Antibody variants against a Spo0E family phosphatase

The target is a Spo0E family aspartic acid phosphatase from Anaerobacillus: MHRDLKNKKMLEEIETARKKMIQLAYENPLNSKEVVDASTKLDKLLNVYNNIDISKKAKTLVHS

The starting antibody Fv, the first incumbent, is: VH: QITLKESGPTLVKPTQTLTLTCTFSGFSLSARLVAVSWIRQPPGKALEWLASIYGEDLVFNNPSLKSRLTVTKDTSKNQVVLTMTNMDPVDTATYYCARLLLLPTLTLVMDVWGQGTLVTVSS VL: DIQMTQSPSSLSTSVGDRVTITCRASQGIINNLAWYQQKPGKAPKLLIYAASTLQSGVASRFSGSGSGTDFTFTISSLQPEDVATYFCQQFYNIRTTFGQGTKLEIK

Modelled complex:
């Protein structure tokens, strides 16, 4: 029960960070400081949620 | 296996609204850094990006067509729907949907495309 | 918007020849460029991304180079199955645009 609520909050934070990164990529180059910083924040959230291994594969994670 | 397939009418009259559905499998739009994009190709001409949808509700449209385009997702069906209003013969094209993916190098690619559907706009 | 201009618009050459196609961007895009192959009646197939990185499963005779505004796509030795239209795409940001294509034929 409580574990499910924590996971839901974490997933919401991850989705918010993802949306922010993509919104910045609409206005800015993909290699800009703005997009890179947003990608880094997203990676940090994923490290917490999915353990380190998934986060090191983050740029390939969106697989499938 | 990742697949996308476009479906909808192949003939539309001028001023009518076009509705196309992209049905996809093998991936989820809930996965981060994944989108579905709509692209069209008039016969013998360059491809033109129309719109991309990320997740449920984050949509970016080509500014030159923004007022004519709506893109939505059916959350239960792995389907993305493109609606394009006020069709004109110049909109005759093959319409594709494609998976848009962010690679580890922060490079966006359209790595898997549907087969496309030809839409003819004619009286 | 960033315009992509390809040259030549068509090319006819022999099996075994080296093929070179170029794209020019209307502004600097660093290396945010992809190359596609499209055979008649078929969907585009991704060959190269990030200007020079070969997509998995793509034959090594295909290559790309360049950065900034000027990009080159090369087929080192043309094969019969390479008859297609080839085009570039910039992804400097999400607002992507495509080159008009180069139709490649065999003499």
């Amino acid at each position: 029960m409580h574990r499910d609520l924590k996971n839901k909050k974490m997933l919401e934070e991850i989705e918010t960070a993802r949306k922010k990164m993509i919104q910045l990529a609409y206005e800015n180059p993909l290699n800009s400081k703005e997009v890179v910083d947003a990608s880094t924040k997203l990676d940090k959230l994923l490290n917490v949620y999915n353990n380190i291994d998934i986060s090191k594969k983050a740029k390939t994670l969106v697989h499938s | 296996q990742i697949t996308l397939k476009e479906s909808g009418p192949t003939l539309v009259k001028p001023t009518q609204t076009l509705t196309l559905t992209c049905t996809f499998s093998g991936f989820s739009l809930s996965a981060r850094l994944v989108a579905v994009s709509w692209i069209r190709q008039p016969p013998g001409k360059a491809l033109e990006w129309l719109a991309s949808i990320y997740g449920e509700d984050l949509v970016f449209n080509n500014p030159s067509l923004k007022s004519r385009l709506t893109v939505t997702k059916d959350t239960s069906k792995n389907q993305v729907v493109l609606t394009m209003t006020n069709m004109d013969p110049v909109d005759t094209a093959t319409y594709y949907c494609a998976r848009l993916l962010l690679l580890p190098t922060l490079t966006l690619v359209m790595d898997v495309w549907g087969q496309g559907t030809l839409v003819t706009v004619s009286s | 918007d960033i315009q992509m201009t390809q040259s030549p618009s068509s090319l006819s050459t022999s099996v075994g020849d080296r093929v070179t196609i170029t794209c020019r961007a209307s502004q600097g895009i660093i290396n945010n460029l992809a190359w596609y192959q499209q055979k008649p009646g078929k969907a585009p197939k991704l060959l190269i991304y990030a200007a020079s990185t070969l997509q998995s499963g793509v034959a090594s005779r295909f290559s790309g180079s360049g950065s900034g505004t000027d990009f080159t796509f090369t087929i080192s030795s043309l094969q019969p199955e390479d008859v297609a239209t080839y085009f570039c795409q910039q992804f400097y940001n999400i607002r992507t645009t495509f080159g008009q294509g180069t139709k490649l034929e065999i003499k």

The site spans a helical stretch from target Arg18 to Tyr26, a loop carrying Pro29, Leu30 and Asn31, and a second helix bearing Val36, Ser39 and Leu42. Antibody residues are marked heavy or light and numbered sequentially along each chain. Every structure and binding effect here is computed, not measured.

1. Problem: What does heavy Pro104Tyr/light Ile30Ser do in CDR-H3 and CDR-L1? Solution: Predicted binding is essentially unchanged, and the incumbent stays. Neither residue at heavy 104 steadily engages the target. Light Ser30 loses most of isoleucine's contact with target Asn31, suggesting that this contact matters little.

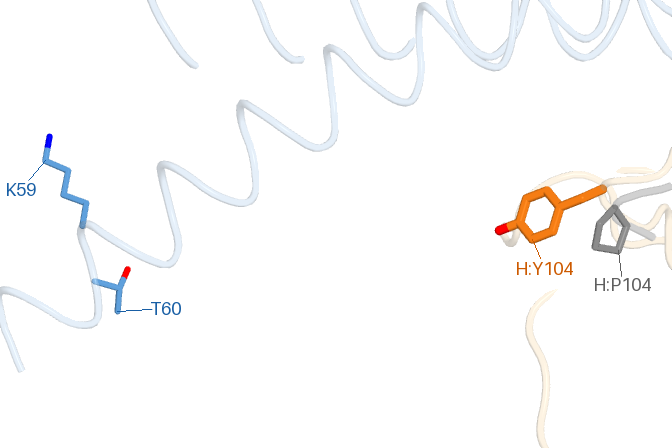
Heavy Pro104Tyr is shown with the old side chain gray, the new one orange, and target Lys59 and Thr60 blue. Throughout, dashed lines are the polar contacts of just the one model drawn; the discussion ignores those that don't recur across predictions.

2. Problem: How does heavy Leu29Ile/light Asn32Asp, in each chain's first CDR, fare? Solution: It scores far below the incumbent. The original residues only graze target Arg18 and Leu30, respectively, and the variant cannot be placed reliably. These slight contacts do not explain so large a drop.

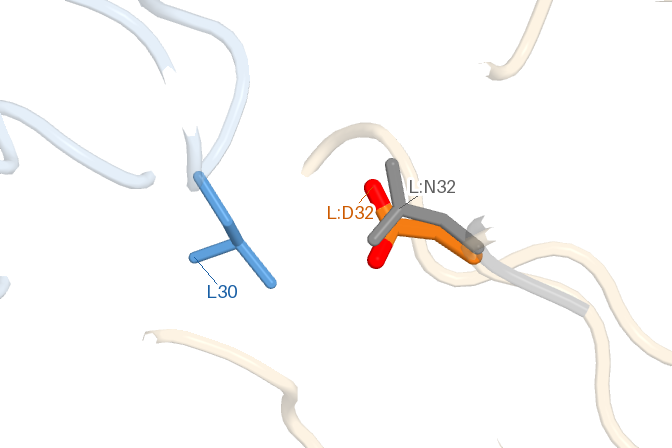
Light Asn32Asp is overlaid on the earlier design's pose beside target Leu30.

3. Problem: What follows from heavy Val34Thr/Leu58Ser in CDR-H1 and CDR-H2? Solution: Predicted binding is weaker, with an uncertain pose. Heavy Val34 only brushes target Arg18, but heavy Leu58 rests against target Lys19 and Ile22. A small, polar serine probably covers that surface poorly, though either mutation could contribute.

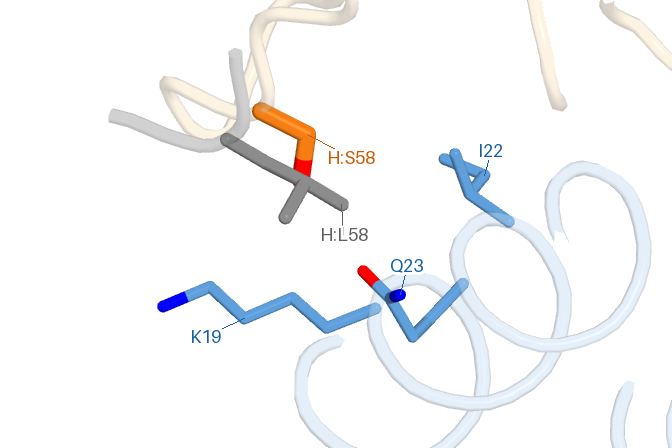
Heavy Leu58Ser appears with target Lys19, Ile22 and Gln23.

4. Problem: How does heavy Gly26Pro/Gly55Arg, in the same loops, compare? Solution: The calculation disfavors it and finds no dependable pose. Heavy Gly26 has no stable target contact, while heavy Gly55 lies at the edge of target Arg18, where another positive charge could be repelled. Proline might also strain CDR-H1.

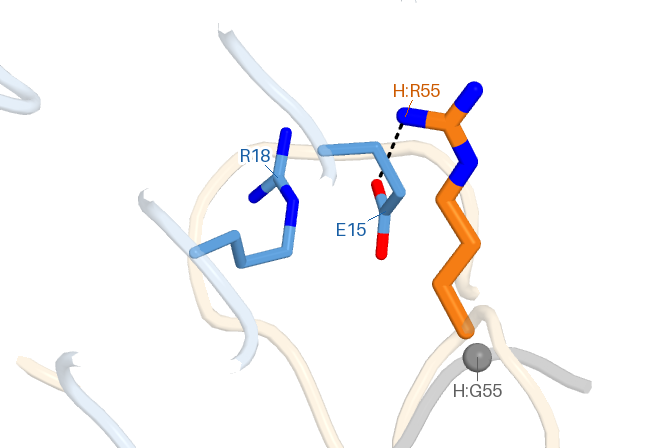
Heavy Gly55Arg appears with target Glu15 and Arg18.

5. Problem: What about heavy Gly55Glu/light Asn93Gly in CDR-H2 and CDR-L3? Solution: The pair is predicted to diminish binding, and its placement is unclear. Variants with either charge at heavy 55 lose, so glycine's size or flexibility may matter. Light Asn93 skims target Ala25, Tyr26 and the adjoining loop, and glycine could loosen CDR-L3.

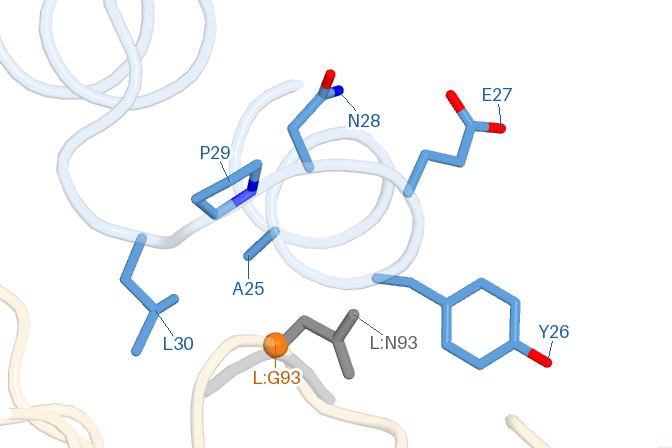
Light Asn93Gly is drawn with target Ala25 through Leu30.

6. Problem: Where does heavy Leu33Lys/light Ile94Asp, in CDR-H1 and CDR-L3, rank? Solution: Predicted binding is much weaker, with no trustworthy pose. Heavy Leu33 lies against target Met21 and Leu42. Light Ile94 nestles among target Ile22, Ala25 and Tyr26, sharing a backbone hydrogen bond with Ala25. Burying charges on these largely nonpolar surfaces is probably costly.

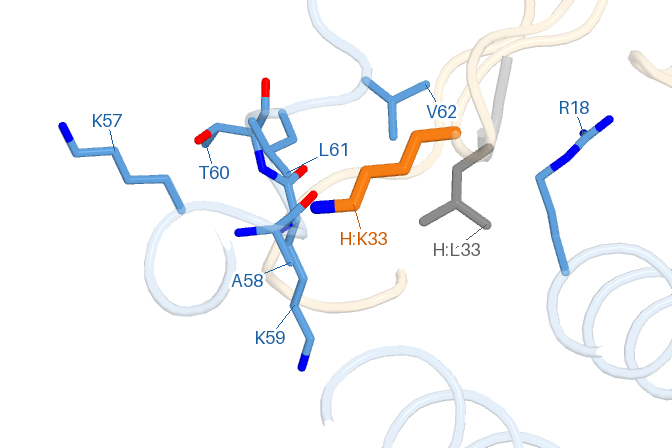
Heavy Leu33Lys is overlaid on the earlier pose with target Arg18 and Lys57 through Val62.

7. Problem: What is the effect of heavy Leu103Tyr/light Phe91Leu in each chain's third CDR? Solution: It scores below the incumbent, and its geometry is unresolved. Heavy Leu103 has no lasting target contact and light Phe91 merely grazes target Leu30, so the contacts offer little explanation.

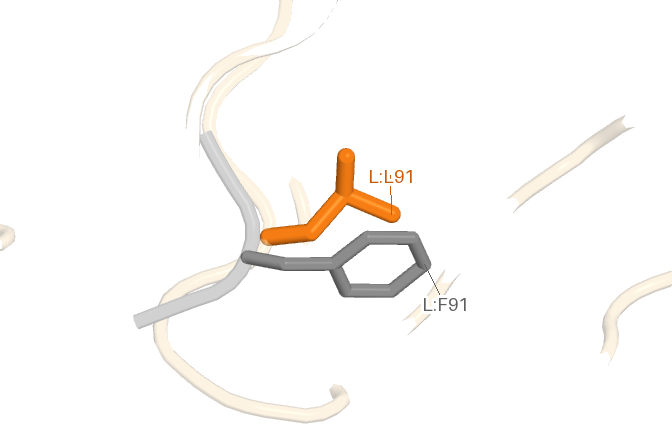
Light Phe91Leu is shown with no target residue near enough to draw.

8. Problem: How does heavy Thr105Lys/light Asn93Phe, in those same loops, perform? Solution: The calculation disfavors it, leaving its pose in doubt. Heavy Thr105 has no steady partner on the target. Variants with either glycine or phenylalanine at light 93 lose, hinting that a modest polar side chain suits this spot.

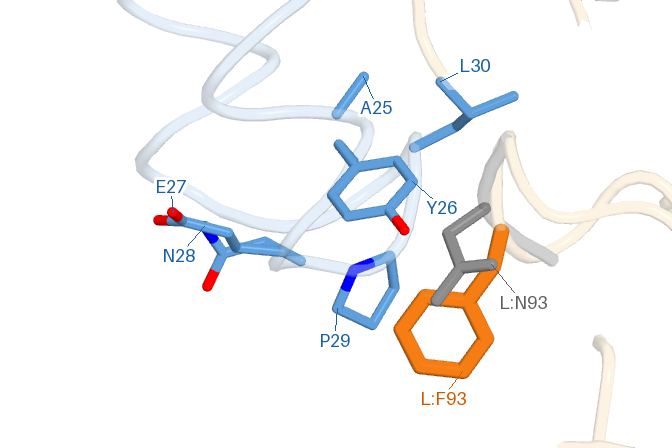
Light Asn93Phe is drawn with target Ala25 through Leu30.

9. Problem: What happens with heavy Leu58Asn/Leu106Val in CDR-H2 and CDR-H3? Solution: Predicted binding is weaker, without a reliable pose. Heavy 58 again turns polar, while valine may fall short of target Val36 and Ser39, which heavy Leu106 reaches. Either could cost hydrophobic packing.

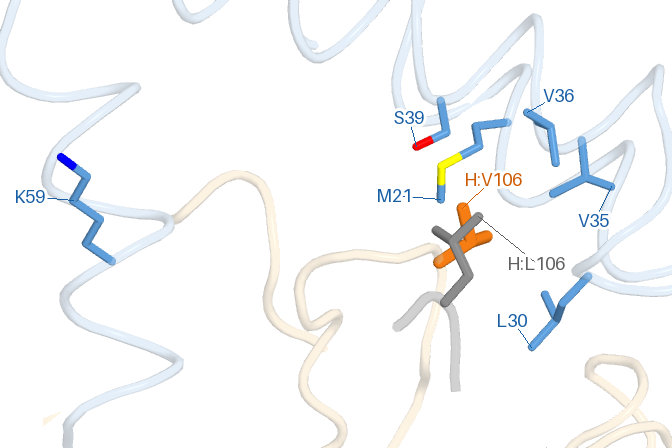
Heavy Leu106Val appears with target residues including Val35, Val36 and Ser39.

10. Problem: How does heavy Ala31Trp/Leu33Phe in CDR-H1 fare? Solution: It scores about level with the incumbent, which stays. Heavy Ala31 only brushes target Arg18, whereas tryptophan reaches target Leu61 and His63. Heavy Phe33 keeps leucine's contacts with target Met21 and Leu42. The added aromatic surface brings no evident gain.

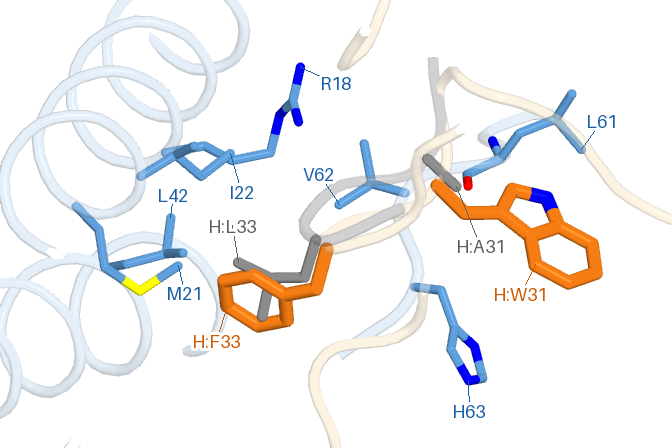
Heavy Ala31Trp/Leu33Phe appears with target residues including Met21, Leu42, Leu61 and His63.

11. Problem: What does heavy Arg32Phe/Tyr54Ile do in CDR-H1 and CDR-H2? Solution: It is predicted to diminish binding, and its contacts cannot be assigned. In the incumbent, heavy Arg32 leans on target Arg18 and Leu46, and heavy Tyr54 on target Ile22. Branched isoleucine may cover Ile22 less well than a flat ring, though the mutations are not separated.

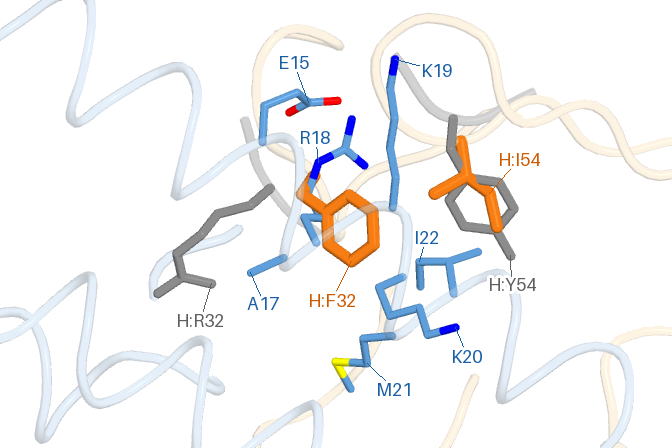
Heavy Arg32Phe/Tyr54Ile is overlaid on the earlier pose with target Glu15 and Ala17 through Ile22.

12. Problem: Where does heavy Arg32Met/Leu33Asn in CDR-H1 rank? Solution: Predicted binding is about the same, so the start remains the incumbent. Heavy Met32 keeps target Arg18 and trades Leu46 for Lys19, while heavy Asn33 loses steady contact. Leucine's packing at heavy 33 thus seems dispensable, unless methionine compensates.

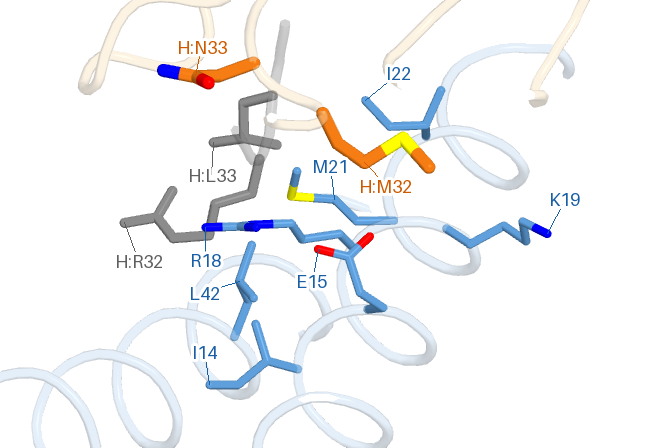
Heavy Arg32Met/Leu33Asn appears with target residues including Arg18, Lys19, Met21 and Leu42.

13. Problem: What follows from heavy Arg32Gly/Phe60Pro in CDR-H1 and CDR-H2? Solution: Predicted binding is stronger, and this variant becomes the incumbent. Heavy Gly32 replaces arginine's packing with a backbone hydrogen bond to target Arg18. Heavy Pro60 retains target Ile22 and Tyr26 but loses Gln23. The pose shifts, and the salt bridge from heavy Asp57 to target Lys19 disappears. Smaller side chains may let the antibody settle more comfortably.

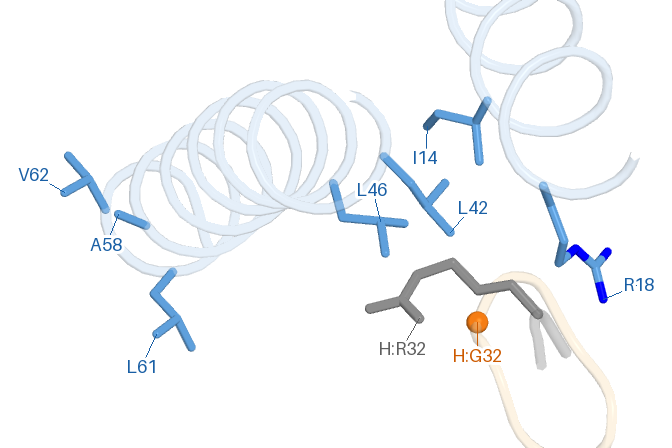
Heavy Arg32Gly appears with target residues including Arg18, Leu42 and Leu46.

14. Problem: How does light Ile30Ser/Tyr92Arg, in CDR-L1 and CDR-L3, compare? Solution: The calculation favors it, and both mutations carry forward. Light Arg92 preserves tyrosine's contact with target Pro29 and its backbone hydrogen bond with target Leu30, while light Ser30 largely releases target Asn31. Light Asn93 gains a hydrogen bond to the target Tyr26 backbone, and heavy Gly32 loses its bond to target Arg18. A better seated CDR-L3 may explain the gain.

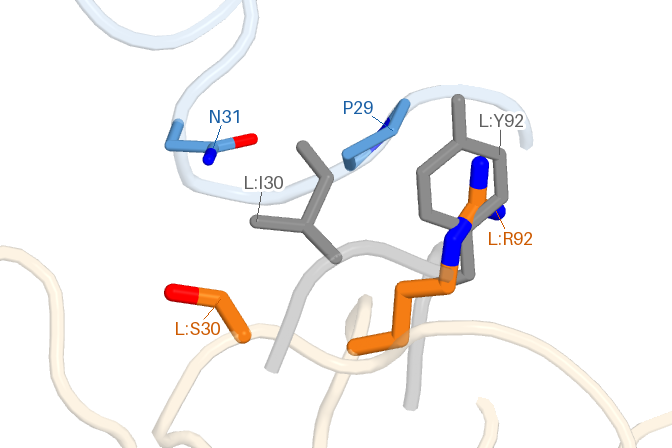
Light Ile30Ser/Tyr92Arg appears with target Pro29 and Asn31.

15. Problem: What about heavy Leu33Phe/light Phe91Tyr in CDR-H1 and CDR-L3? Solution: It scores below the incumbent. In a shifted pose, heavy Phe33 adds target Ser39, Asp43 and Leu46 to its contacts, and heavy Leu106 trades target Ser39 for Leu30. Light 91 still only grazes target Leu30. Heavy Phe33 is tolerated in variant 10, so the cost may come from its new surroundings or from light Tyr91.

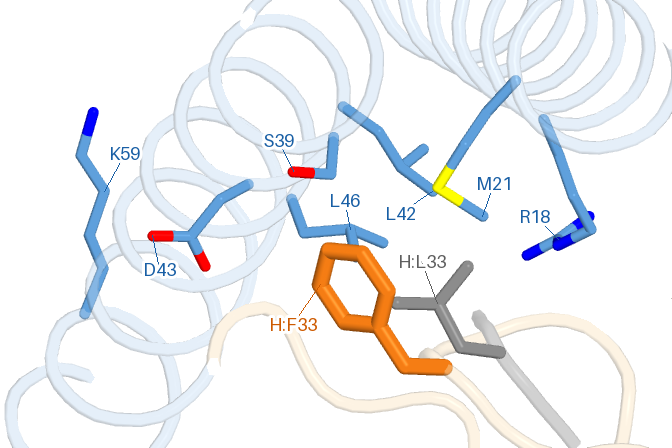
Heavy Leu33Phe appears with target residues including Met21, Ser39, Leu42, Asp43 and Leu46.

16. Problem: What is the effect of heavy Tyr54Trp/light Arg95Ser in CDR-H2 and CDR-L3? Solution: The pair is predicted to boost binding and joins the incumbent. Heavy Trp54 stays on target Ile22 but loses a backbone hydrogen bond to target Arg18. Light Ser95 gives up arginine's hydrogen bond and packing with target Tyr26, which also loses heavy Val59's contact and heavy Pro60's hydrogen bond. The pose shifts, with heavy Glu56 meeting target Arg18, Lys19 and Ile22, and heavy Asp57 leaving target Glu15. The new packing may outweigh the losses.

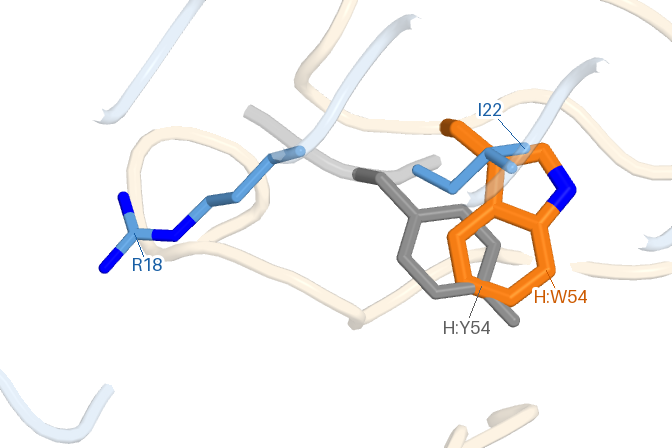
Heavy Tyr54Trp appears with target Arg18 and Ile22.

17. Problem: How does light Asn32Val/Arg92Trp, in CDR-L1 and CDR-L3, perform? Solution: Predicted binding is weaker, so the incumbent stays. Light 32 still skims target Leu30, and light Trp92 keeps the contact with target Pro29 and the backbone bond with Leu30. The unchanged contacts leave the loss unexplained.

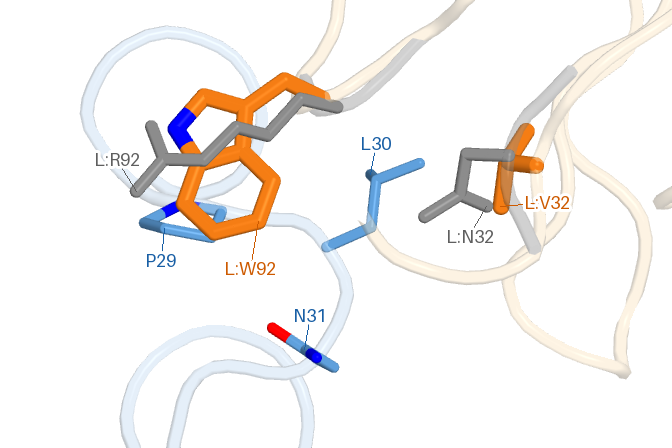
Light Asn32Val/Arg92Trp appears with target Pro29, Leu30 and Asn31.

The best design is variant 16, carrying heavy Arg32Gly/Tyr54Trp/Phe60Pro and light Ile30Ser/Tyr92Arg/Arg95Ser. It scores far above the start, with moderate confidence in its predicted interface: VH: QITLKESGPTLVKPTQTLTLTCTFSGFSLSAGLVAVSWIRQPPGKALEWLASIWGEDLVPNNPSLKSRLTVTKDTSKNQVVLTMTNMDPVDTATYYCARLLLLPTLTLVMDVWGQGTLVTVSS VL: DIQMTQSPSSLSTSVGDRVTITCRASQGISNNLAWYQQKPGKAPKLLIYAASTLQSGVASRFSGSGSGTDFTFTISSLQPEDVATYFCQQFRNISTTFGQGTKLEIK

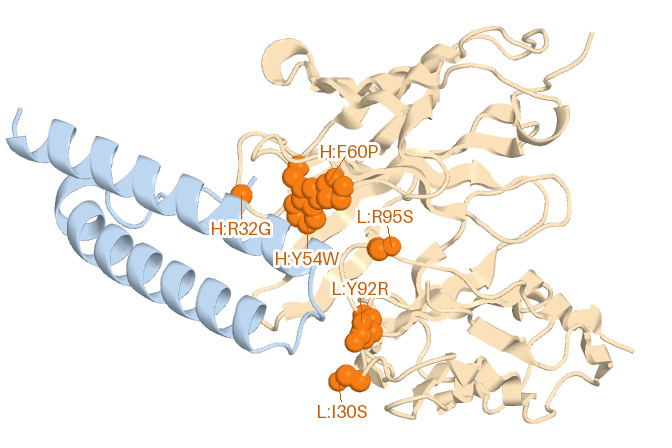
The final complex shows the target pale blue, the antibody pale orange, and side chains that differ from the start as orange spheres.

Against this target, the predictions favor nonpolar cover for Ile22 and its neighbors: an aromatic ring at heavy 54, leucine at heavy 58 and isoleucine at light 94. Heavy Leu102, Leu106 and Leu108 extend that cover over target Met21, Val36 and Leu30. Light 92 and 94 pair with the target backbone, and light Asn93 adds a hydrogen bond. Favored combinations put arginine at light 92 and compact residues at heavy 32 and 60 and light 30 and 95. Heavy Glu56 adds packing, though it sits near the like charge of target Glu15.

The predictions disfavor variants that make heavy 58 polar, put charges at heavy 33 and light 94, or replace heavy Gly55 or light Asn32, Phe91 or Asn93. Extra contacts alone do not ensure stronger predicted binding. Because every variant pairs two mutations, each single-position preference remains an inference.